# Side-chain replacements in an antibody Fv against a YpoC-like domain-containing protein

A tyrosine on a helix of the target, a YpoC-like domain-containing protein, formed the centre of the site, with all three heavy-chain loops of an antibody Fv gathered around it. All structures and outcomes described here were computed, not measured.

Target sequence: MNRFSKDLLKPYFEPWDNVKEAIEQMYEENNPGKIEQMEQSIQQYIQLLEYGGTEINDLTGKNEYILLPLNGSERLEFIKKQIHSRYAFVQLSALFDETRKKAARLSVTH

Starting Fv: VH: DVQLKQSGPGLVQPSQSLSITCTVSGFSLTDNLVHWVRQSPGKGLEWLGVIYTDGSTDYNAAFISRLTISKDNSKSQVFFKMNSLQANDTGIYYCGRSKFGPQLEYWGQGTSVTVSS VL: DIQMTQTTSSLSASLGDRVTISCRASQDISGVLNWYQQKPDGTVKLLIYYASSLQSGVPSRFSGSGSGTDYSLTISNLEQEDIATYFCQQGYDDSATFGGGTKLEIK

In silico complex, binder last:
Amino acid sequence: MNRFSKDLLKPYFEPWDNVKEAIEQMYEENNPGKIEQMEQSIQQYIQLLEYGGTEINDLTGKNEYILLPLNGSERLEFIKKQIHSRYAFVQLSALFDETRKKAARLSVTH
Amino acid sequence: DVQLKQSGPGLVQPSQSLSITCTVSGFSLTDNLVHWVRQSPGKGLEWLGVIYTDGSTDYNAAFISRLTISKDNSKSQVFFKMNSLQANDTGIYYCGRSKFGPQLEYWGQGTSVTVSS
Amino acid sequence: DIQMTQTTSSLSASLGDRVTISCRASQDISGVLNWYQQKPDGTVKLLIYYASSLQSGVPSRFSGSGSGTDYSLTISNLEQEDIATYFCQQGYDDSATFGGGTKLEIK
Repeated sequence: MNRFSKDLLKPYFEPWDNVKEAIEQMYEENNPGKIEQMEQSIQQYIQLLEYGGTEINDLTGKNEYILLPLNGSERLEFIKKQIHSRYAFVQLSALFDETRKKAARLSVTH
Repeated sequence: DVQLKQSGPGLVQPSQSLSITCTVSGFSLTDNLVHWVRQSPGKGLEWLGVIYTDGSTDYNAAFISRLTISKDNSKSQVFFKMNSLQANDTGIYYCGRSKFGPQLEYWGQGTSVTVSS
Repeated sequence: DIQMTQTTSSLSASLGDRVTISCRASQDISGVLNWYQQKPDGTVKLLIYYASSLQSGVPSRFSGSGSGTDYSLTISNLEQEDIATYFCQQGYDDSATFGGGTKLEIK
């Protein structure tokens, strides 16, 4: 069974898919609940990355998450540092979307 | 080699509209944000708004009724339009690029705008 | 909006001096503080981000520090090219507010 198949990844994407519109509305309303929801969503994203596993990056020599998009570590640090601004929500949404596309490509080649 | 080059008129009559085009190079508008900031003698630097990678925008609440930011990704251009200019809108208008937030790593050369009677 | 205060609007110093420019936020901004340099010709560049991280290409005589509500930019060994106005900006929330600026002049 391909570990990047849509069926196997569904539990890792579905929580975000179910809450992202509500989180966006919380930012628009400056609802303090946005922080807890974003923290939970960041943890869900990390669990998705952990499921995807790691491999050695030949250029850096470092162990990196297979499903992490380009510049993903820097983008995650930004999200955590600026969680009070909508910029963080937009970036986390982009990471989920890019990881979904990356997983789809890998599911065909693995 | 990131560049932001600004164009647009420098002298505007009261109640008229201001239009500035920011033409970018060295980066893609699909991966980067562009902000607008102005500098005026009375208020210093003010953040005016941002256009996100997907084309959505956020504006400073004081300007939202008269400001529109848009872009054309294929032309590498960002468009700034502000209506109903008055004397206190006189200043220097900048576009600036950021990766993720309001941290403007590179700035345009500025467009000097004078609103005269 | 988060207010950013630079209480010193103008500062004079001698070449070679160590200069410190202060910035205070009206609330805790968790170190999400940028410093910009505006030259007399109007050109602007980023010096420091996240309170203390040096932007690429900026001389190491520039440094930033602070946390919570109180931040500072330090210029060691002041040079003629450092004549400029220095602005802080909080990036903590959507308002992205700037300080009023500190104009640095050489005696």

Residues were numbered sequentially along each chain, not by an antibody convention. In the starting model, that tyrosine, target Y87, lay against heavy-chain L33, H35, Y52 and P102. Heavy-chain F100 covered a neighbouring patch around target F78, while heavy-chain D58 and K99 formed salt bridges with target R86 and E74, respectively. The light chain met target K81, Q82, H84 and the backbone of R86. This design served as the first running best, and a script chose the replacements.

## Step 1: heavy-chain G101->Y + light-chain D94->G

The predicted verdict on this variant was a greatly impaired binder. Heavy-chain G101 had only grazed target F78 and Y87, and light-chain D94 had hydrogen-bonded to the backbone of target R86. No reliable arrangement of the complex emerged, so crowding by the new ring and loss of the aspartate's bond both remained possible causes.

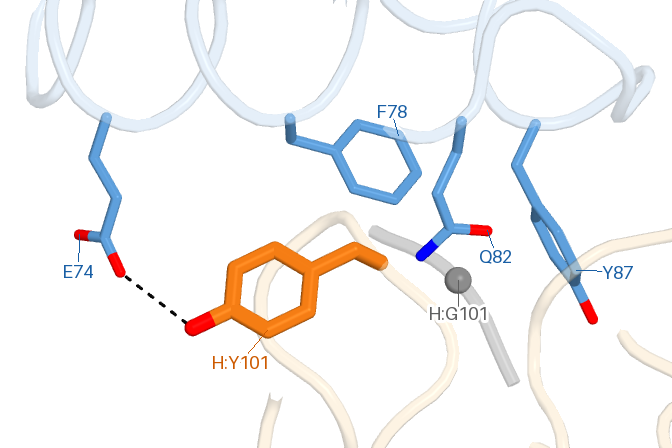
Heavy-chain G101->Y is shown with the old side chain in gray, the new one in orange, and target E74, F78, Q82 and Y87 in blue. The close-ups each come from a single predicted structure, whose polar contacts are dashed; the text follows the consensus of the predictions, so the two can differ.

## Step 2: heavy-chain Y52->R + heavy-chain P102->L + light-chain V32->L

Bearing these replacements, the Fv was predicted to bind far less strongly than the running best. Heavy-chain Y52 and P102 had both rested against target Y87, and light-chain V32 against target Q82. The variant could not be placed with confidence. Exchanging an aromatic ring for a positive charge near target R86 may have contributed.

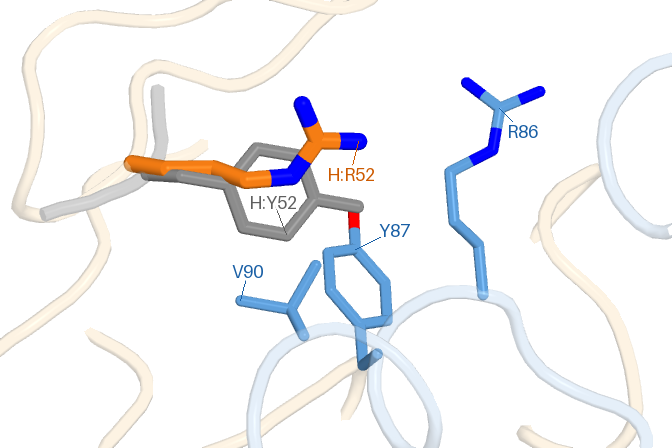
Heavy-chain Y52->R is shown beside target R86, Y87 and V90.

## Step 3: heavy-chain D58->Y + heavy-chain G101->W

With this pair present, modelled binding appeared sharply diminished. Tyrosine removed the charge that heavy-chain D58 had paired with target R86, and tryptophan put a large ring system where glycine had skirted target F78 and Y87. The new contacts were uncertain, and the effects could not be separated.

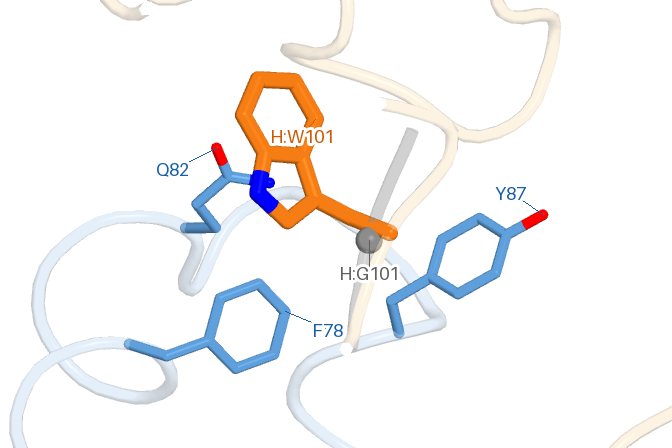
Heavy-chain G101->W is shown with target F78, Q82 and Y87.

## Step 4: heavy-chain Y52->R + heavy-chain S56->R + heavy-chain P102->S

These replacements appeared highly detrimental to predicted binding. Heavy-chain S56 had made no lasting contact, whereas Y52 and P102 had helped enclose target Y87. No dependable complex was obtained, but a less hydrophobic enclosure and added positive charge near target R86 were plausible liabilities.

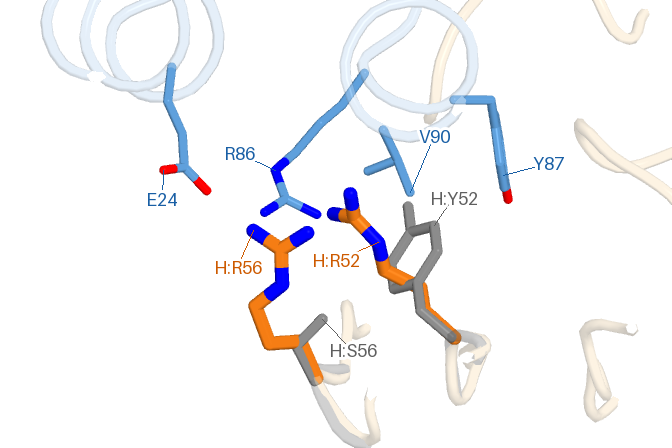
Heavy-chain Y52->R + S56->R are shown with target E24, R86, Y87 and V90, with the variant superimposed on the earlier design's pose.

## Step 5: heavy-chain P102->R + light-chain Y92->F + light-chain D94->E

The model suggested that this combination left affinity far lower than before. Heavy-chain P102 had touched target Y87, while light-chain Y92 and D94 had hydrogen-bonded to target H84 and the R86 backbone. The variant's position was unresolved. Arginine may have fitted poorly beside the target ring, or the longer glutamate may have misplaced its carboxylate.

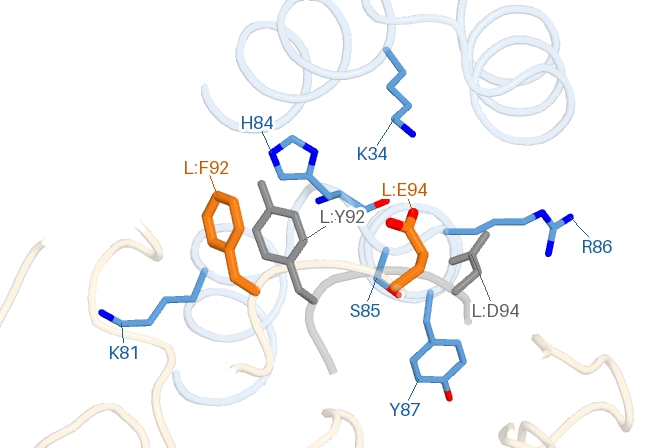
Light-chain D94->E + Y92->F are shown with target residues including H84, S85, R86 and Y87.

## Step 6: heavy-chain F100->V + light-chain Y92->H

The computed verdict was a severely impaired binder. Heavy-chain F100 had spanned target E74, R75, F78 and Q91, and light-chain Y92 had leaned on target H84. A short, branched valine probably could not cover the same patch, although no trustworthy structure confirmed this and the histidine may have shared responsibility.

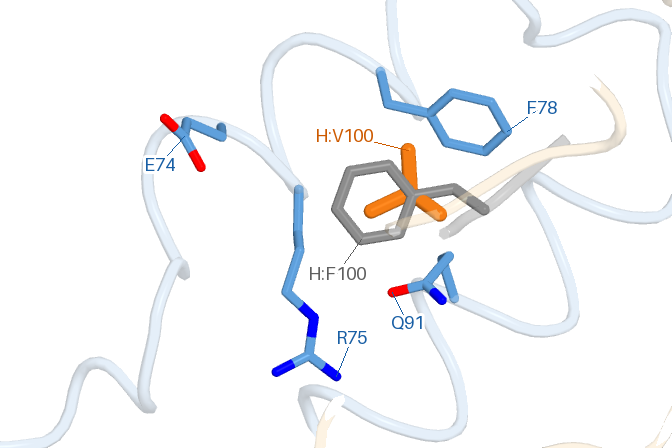
Heavy-chain F100->V is shown among target E74, R75, F78 and Q91.

## Step 7: heavy-chain G101->S + light-chain Y50->A + light-chain D94->N

Carrying these replacements, the binder was expected to hold the target much more weakly. The light chain lost the ring that had met target K81 and the negative charge beside target R86, while heavy-chain position 101 acquired a small side chain. With no settled binding geometry, none could be singled out.

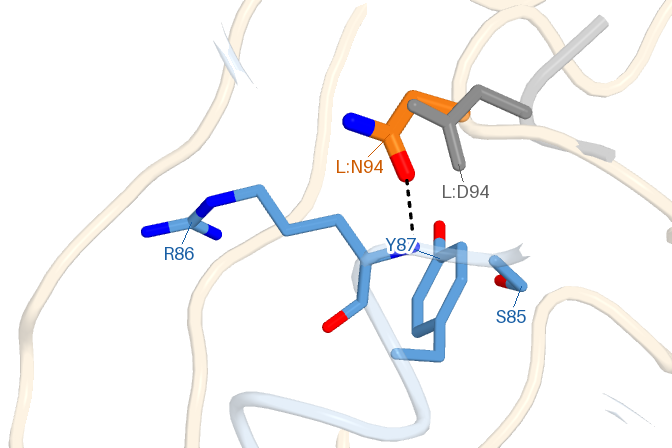
Light-chain D94->N is shown with target S85, R86 and Y87.

## Step 8: heavy-chain L33->V + light-chain Y50->T

In the presence of these smaller residues, predicted binding appeared greatly diminished. Heavy-chain V33 no longer kept contact with target Y87, nor light-chain T50 with target K81, and the backbone hydrogen bond from light-chain G91 to target Q82 also disappeared. Both new side chains seemed too short to reach their partners. The starting design remained the running best.

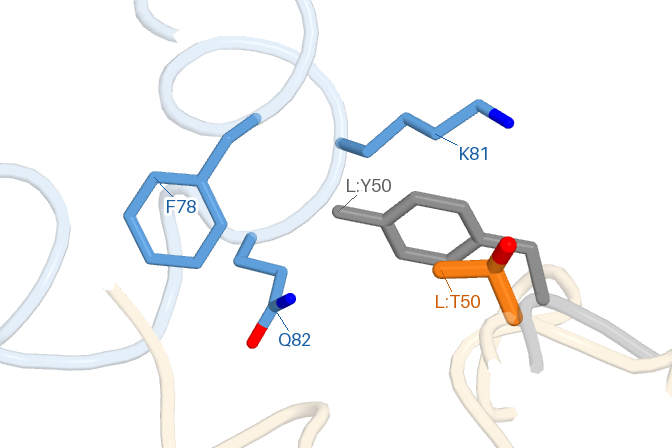
Light-chain Y50->T is shown with target F78, K81 and Q82.

## Step 9: light-chain Y92->F + light-chain D93->S

This pair appeared beneficial to predicted binding and was carried forward in the new running best. Light-chain F92 still lay against target H84 without the former hydrogen bond, suggesting that the ring mattered more than the hydroxyl. The faint contact of light-chain position 93 shifted from target S85 to Y87, and neighbouring D94 gained a backbone hydrogen bond to target Y87. A small adjustment of the loop might have explained the gain, but neither replacement was tested alone.

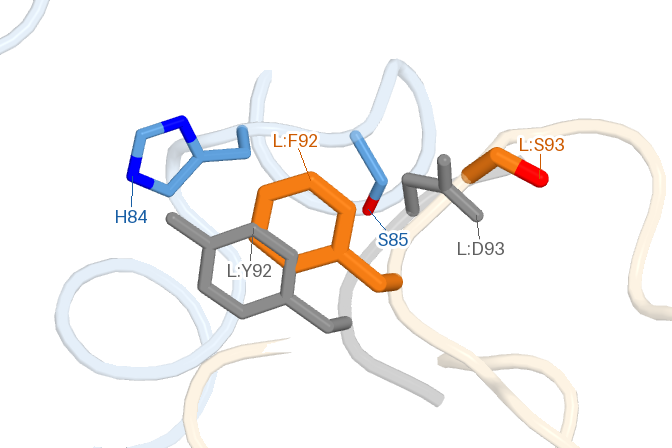
Light-chain Y92->F + D93->S are shown beside target H84 and S85.

## Step 10: heavy-chain G101->R + light-chain F92->L

The model placed this variant's affinity far below that of the running best. A long, charged side chain replaced the glycine beside target F78 and Y87, and leucine replaced the flat ring against target H84. Either could have spoiled the fit, and the new interface was too uncertain to distinguish them.

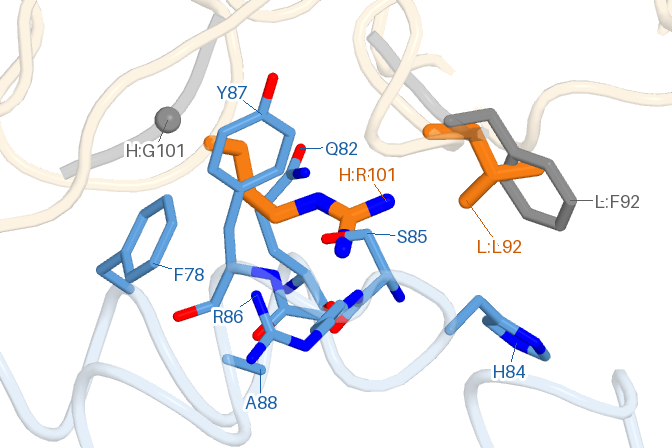
Heavy-chain G101->R + light-chain F92->L are shown near target F78, Q82, H84 and Y87, with the variant overlaid on the earlier design's pose.

## Step 11: heavy-chain F100->Q + heavy-chain G101->I + heavy-chain P102->L

The prediction was for a much poorer binder. This stretch of the third heavy-chain loop had linked the patch around target F78 with target Y87. Glycine and proline strongly influence backbone shape, so replacing both may have distorted the loop just as it lost its aromatic ring. No credible placement was found to test that inference.

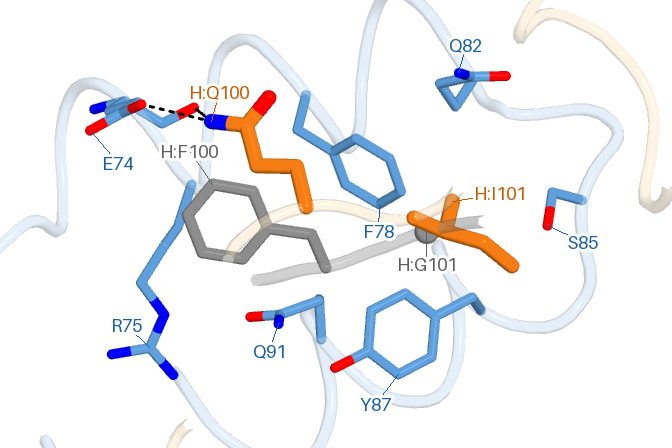
Heavy-chain F100->Q + G101->I are shown with target residues including R75, F78, Y87 and Q91.

## Step 12: heavy-chain Y52->L + light-chain S93->R

With these replacements, the Fv was predicted to bind far less tightly. Heavy-chain L52 retained contact with target Y87 but lost V90, and light-chain R93 merely brushed target H84. Light-chain D94 shifted its packing from target R86 to S85, where it also gained a hydrogen bond. Reduced coverage by leucine or the added positive charge may have outweighed that bond.

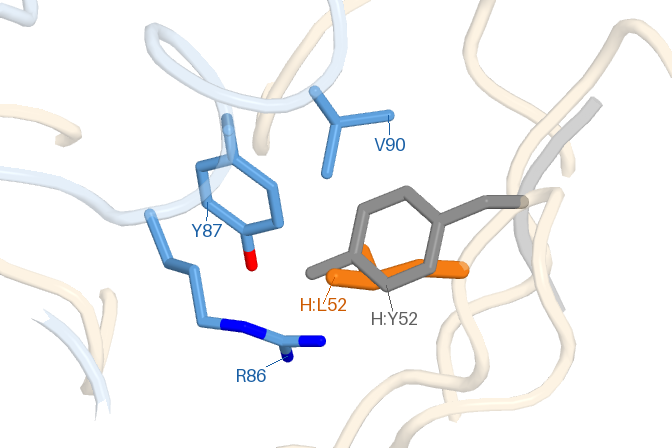
Heavy-chain Y52->L is shown with target R86, Y87 and V90.

## Step 13: heavy-chain Y52->F + heavy-chain K99->R + light-chain V32->I

With these replacements in place, computed binding appeared enhanced, and the variant became the running best. Heavy-chain F52 kept target Y87 and V90 and also met R86, while heavy-chain R99 preserved the salt bridge to target E74. Light-chain I32 settled against target K81 and Q82, which valine had only skimmed in the preceding running best. Target R86 lost its salt bridge with heavy-chain D58 but gained a hydrogen bond to the backbone of heavy-chain T57. Closer packing with similar chemistry was a plausible explanation for the joint gain.

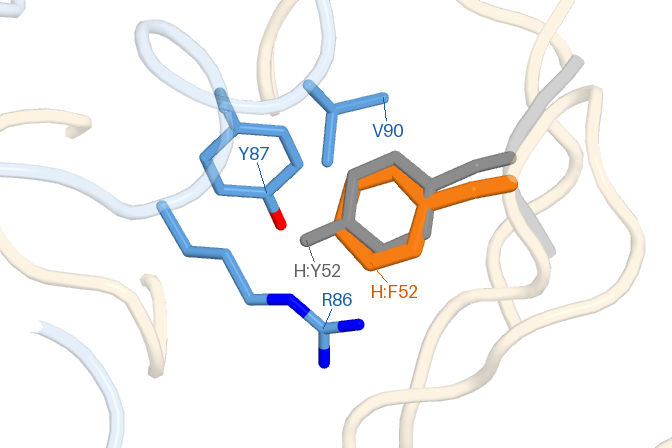
Heavy-chain Y52->F is shown beside target R86, Y87 and V90.

## Step 14: heavy-chain R99->N + light-chain I32->Q + light-chain D94->Q

This set appeared strongly detrimental to modelled binding. Heavy-chain N99 lost the salt bridge to target E74. Light-chain Q94 kept its backbone bond to target Y87 and lay against R86, but the hydrogen bonds to R86 from this position and from heavy-chain S56 and T57 were gone. Light-chain Q32 formed new hydrogen bonds to target Q82 and the K81 backbone, which apparently did not compensate.

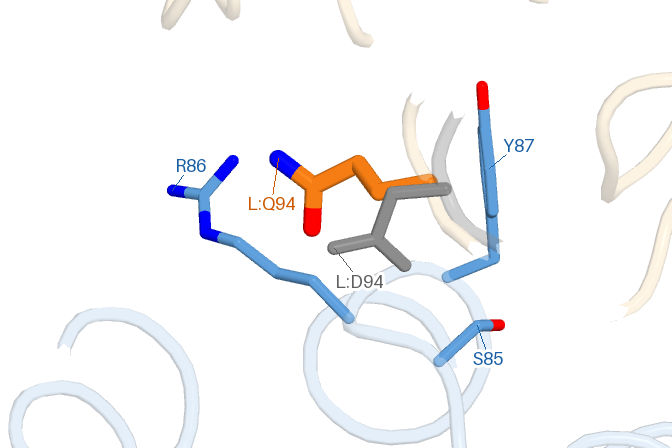
Light-chain D94->Q is shown with target S85, R86 and Y87.

## Step 15: heavy-chain L33->M + light-chain Y50->P

According to the model, this pair left affinity much lower than before. Heavy-chain M33 still met target Y87, but light-chain P50 gave up target K81 and scarcely reached Q82. Light-chain I32 also lost target K81, and the hydrogen bonds from light-chain G91 to target Q82 and from heavy-chain S56 to target R86 vanished. The resemblance to step 8 pointed to loss of the tyrosine, without clearing the methionine.

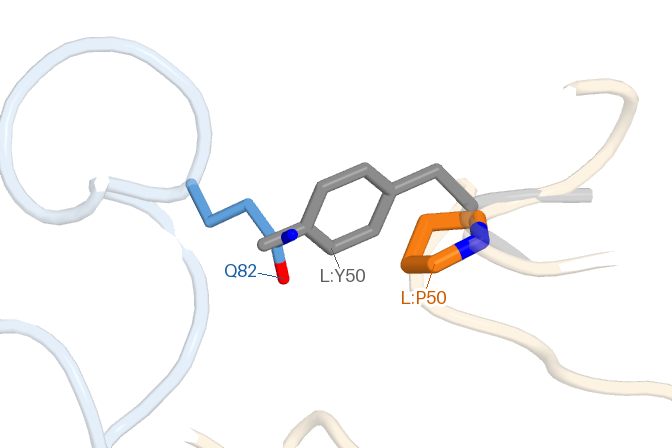
Light-chain Y50->P is shown with target Q82, with the old binder superimposed on the new pose.

## Step 16: heavy-chain N32->Y + heavy-chain F100->M + light-chain S93->D

The predicted verdict was an improved binder, which became the running best. Heavy-chain M100 retained target R75 and F78 and exchanged E74 for Q91, perhaps because its flexible side chain followed the surface well. Heavy-chain position 32 made no persistent target contact before or after. Light-chain position 93 returned to aspartate, lightly touching target H84 and S85. Target Y87 lost its contact with heavy-chain V50 and its bond to the light-chain D94 backbone, and target R86 lost its bond to heavy-chain S56. The contacts therefore did not readily explain the improvement.

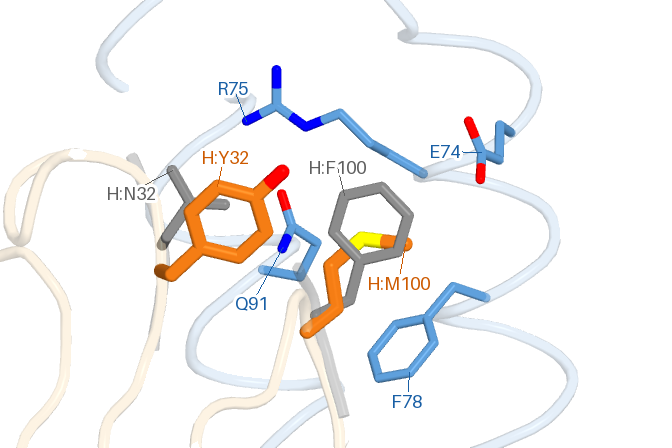
Heavy-chain F100->M + N32->Y are shown with target E74, R75, F78 and Q91.

## The resulting design and the preferences of the site

The design from step 16 was the best overall and was predicted to bind far better than the start. It carried heavy-chain N32->Y + Y52->F + K99->R + F100->M and light-chain V32->I + Y92->F, and its interface was modelled with confidence.

Final Fv: VH: DVQLKQSGPGLVQPSQSLSITCTVSGFSLTDYLVHWVRQSPGKGLEWLGVIFTDGSTDYNAAFISRLTISKDNSKSQVFFKMNSLQANDTGIYYCGRSRMGPQLEYWGQGTSVTVSS VL: DIQMTQTTSSLSASLGDRVTISCRASQDISGILNWYQQKPDGTVKLLIYYASSLQSGVPSRFSGSGSGTDYSLTISNLEQEDIATYFCQQGFDDSATFGGGTKLEIK

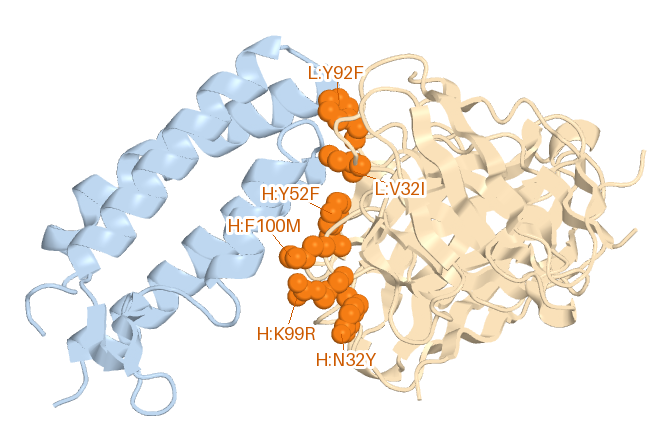
The whole final complex is shown with the target in pale blue, the binder in pale orange, and side chains that differ from the start as orange spheres.

The predictions favored a close enclosure of target Y87 by heavy-chain L33, H35 and P102, with an aromatic ring at heavy-chain 52 that also reached target V90. They favored a positive residue at heavy-chain 99 opposite target E74, and a sizeable hydrophobic one, methionine or phenylalanine, at heavy-chain 100 against target R75 and F78. On the light chain, they favored Y50 and an aliphatic residue such as I32 along target K81 and Q82, phenylalanine or tyrosine at 92 against target H84, and aspartate at 94 for the backbone of target R86.

The hydroxyls at heavy-chain 52 and light-chain 92 seemed dispensable, as did the heavy-chain D58 salt bridge. By contrast, every variant that replaced heavy-chain L33, G101 or P102, or light-chain Y50 or D94, was predicted to bind far worse, as were those placing arginine at heavy-chain 52 or light-chain 93. Because replacements always came in groups, these cautions remained inferences. Overall, the predictions favored largely conservative replacements that refined packing while keeping the glycine and proline of the third heavy-chain loop.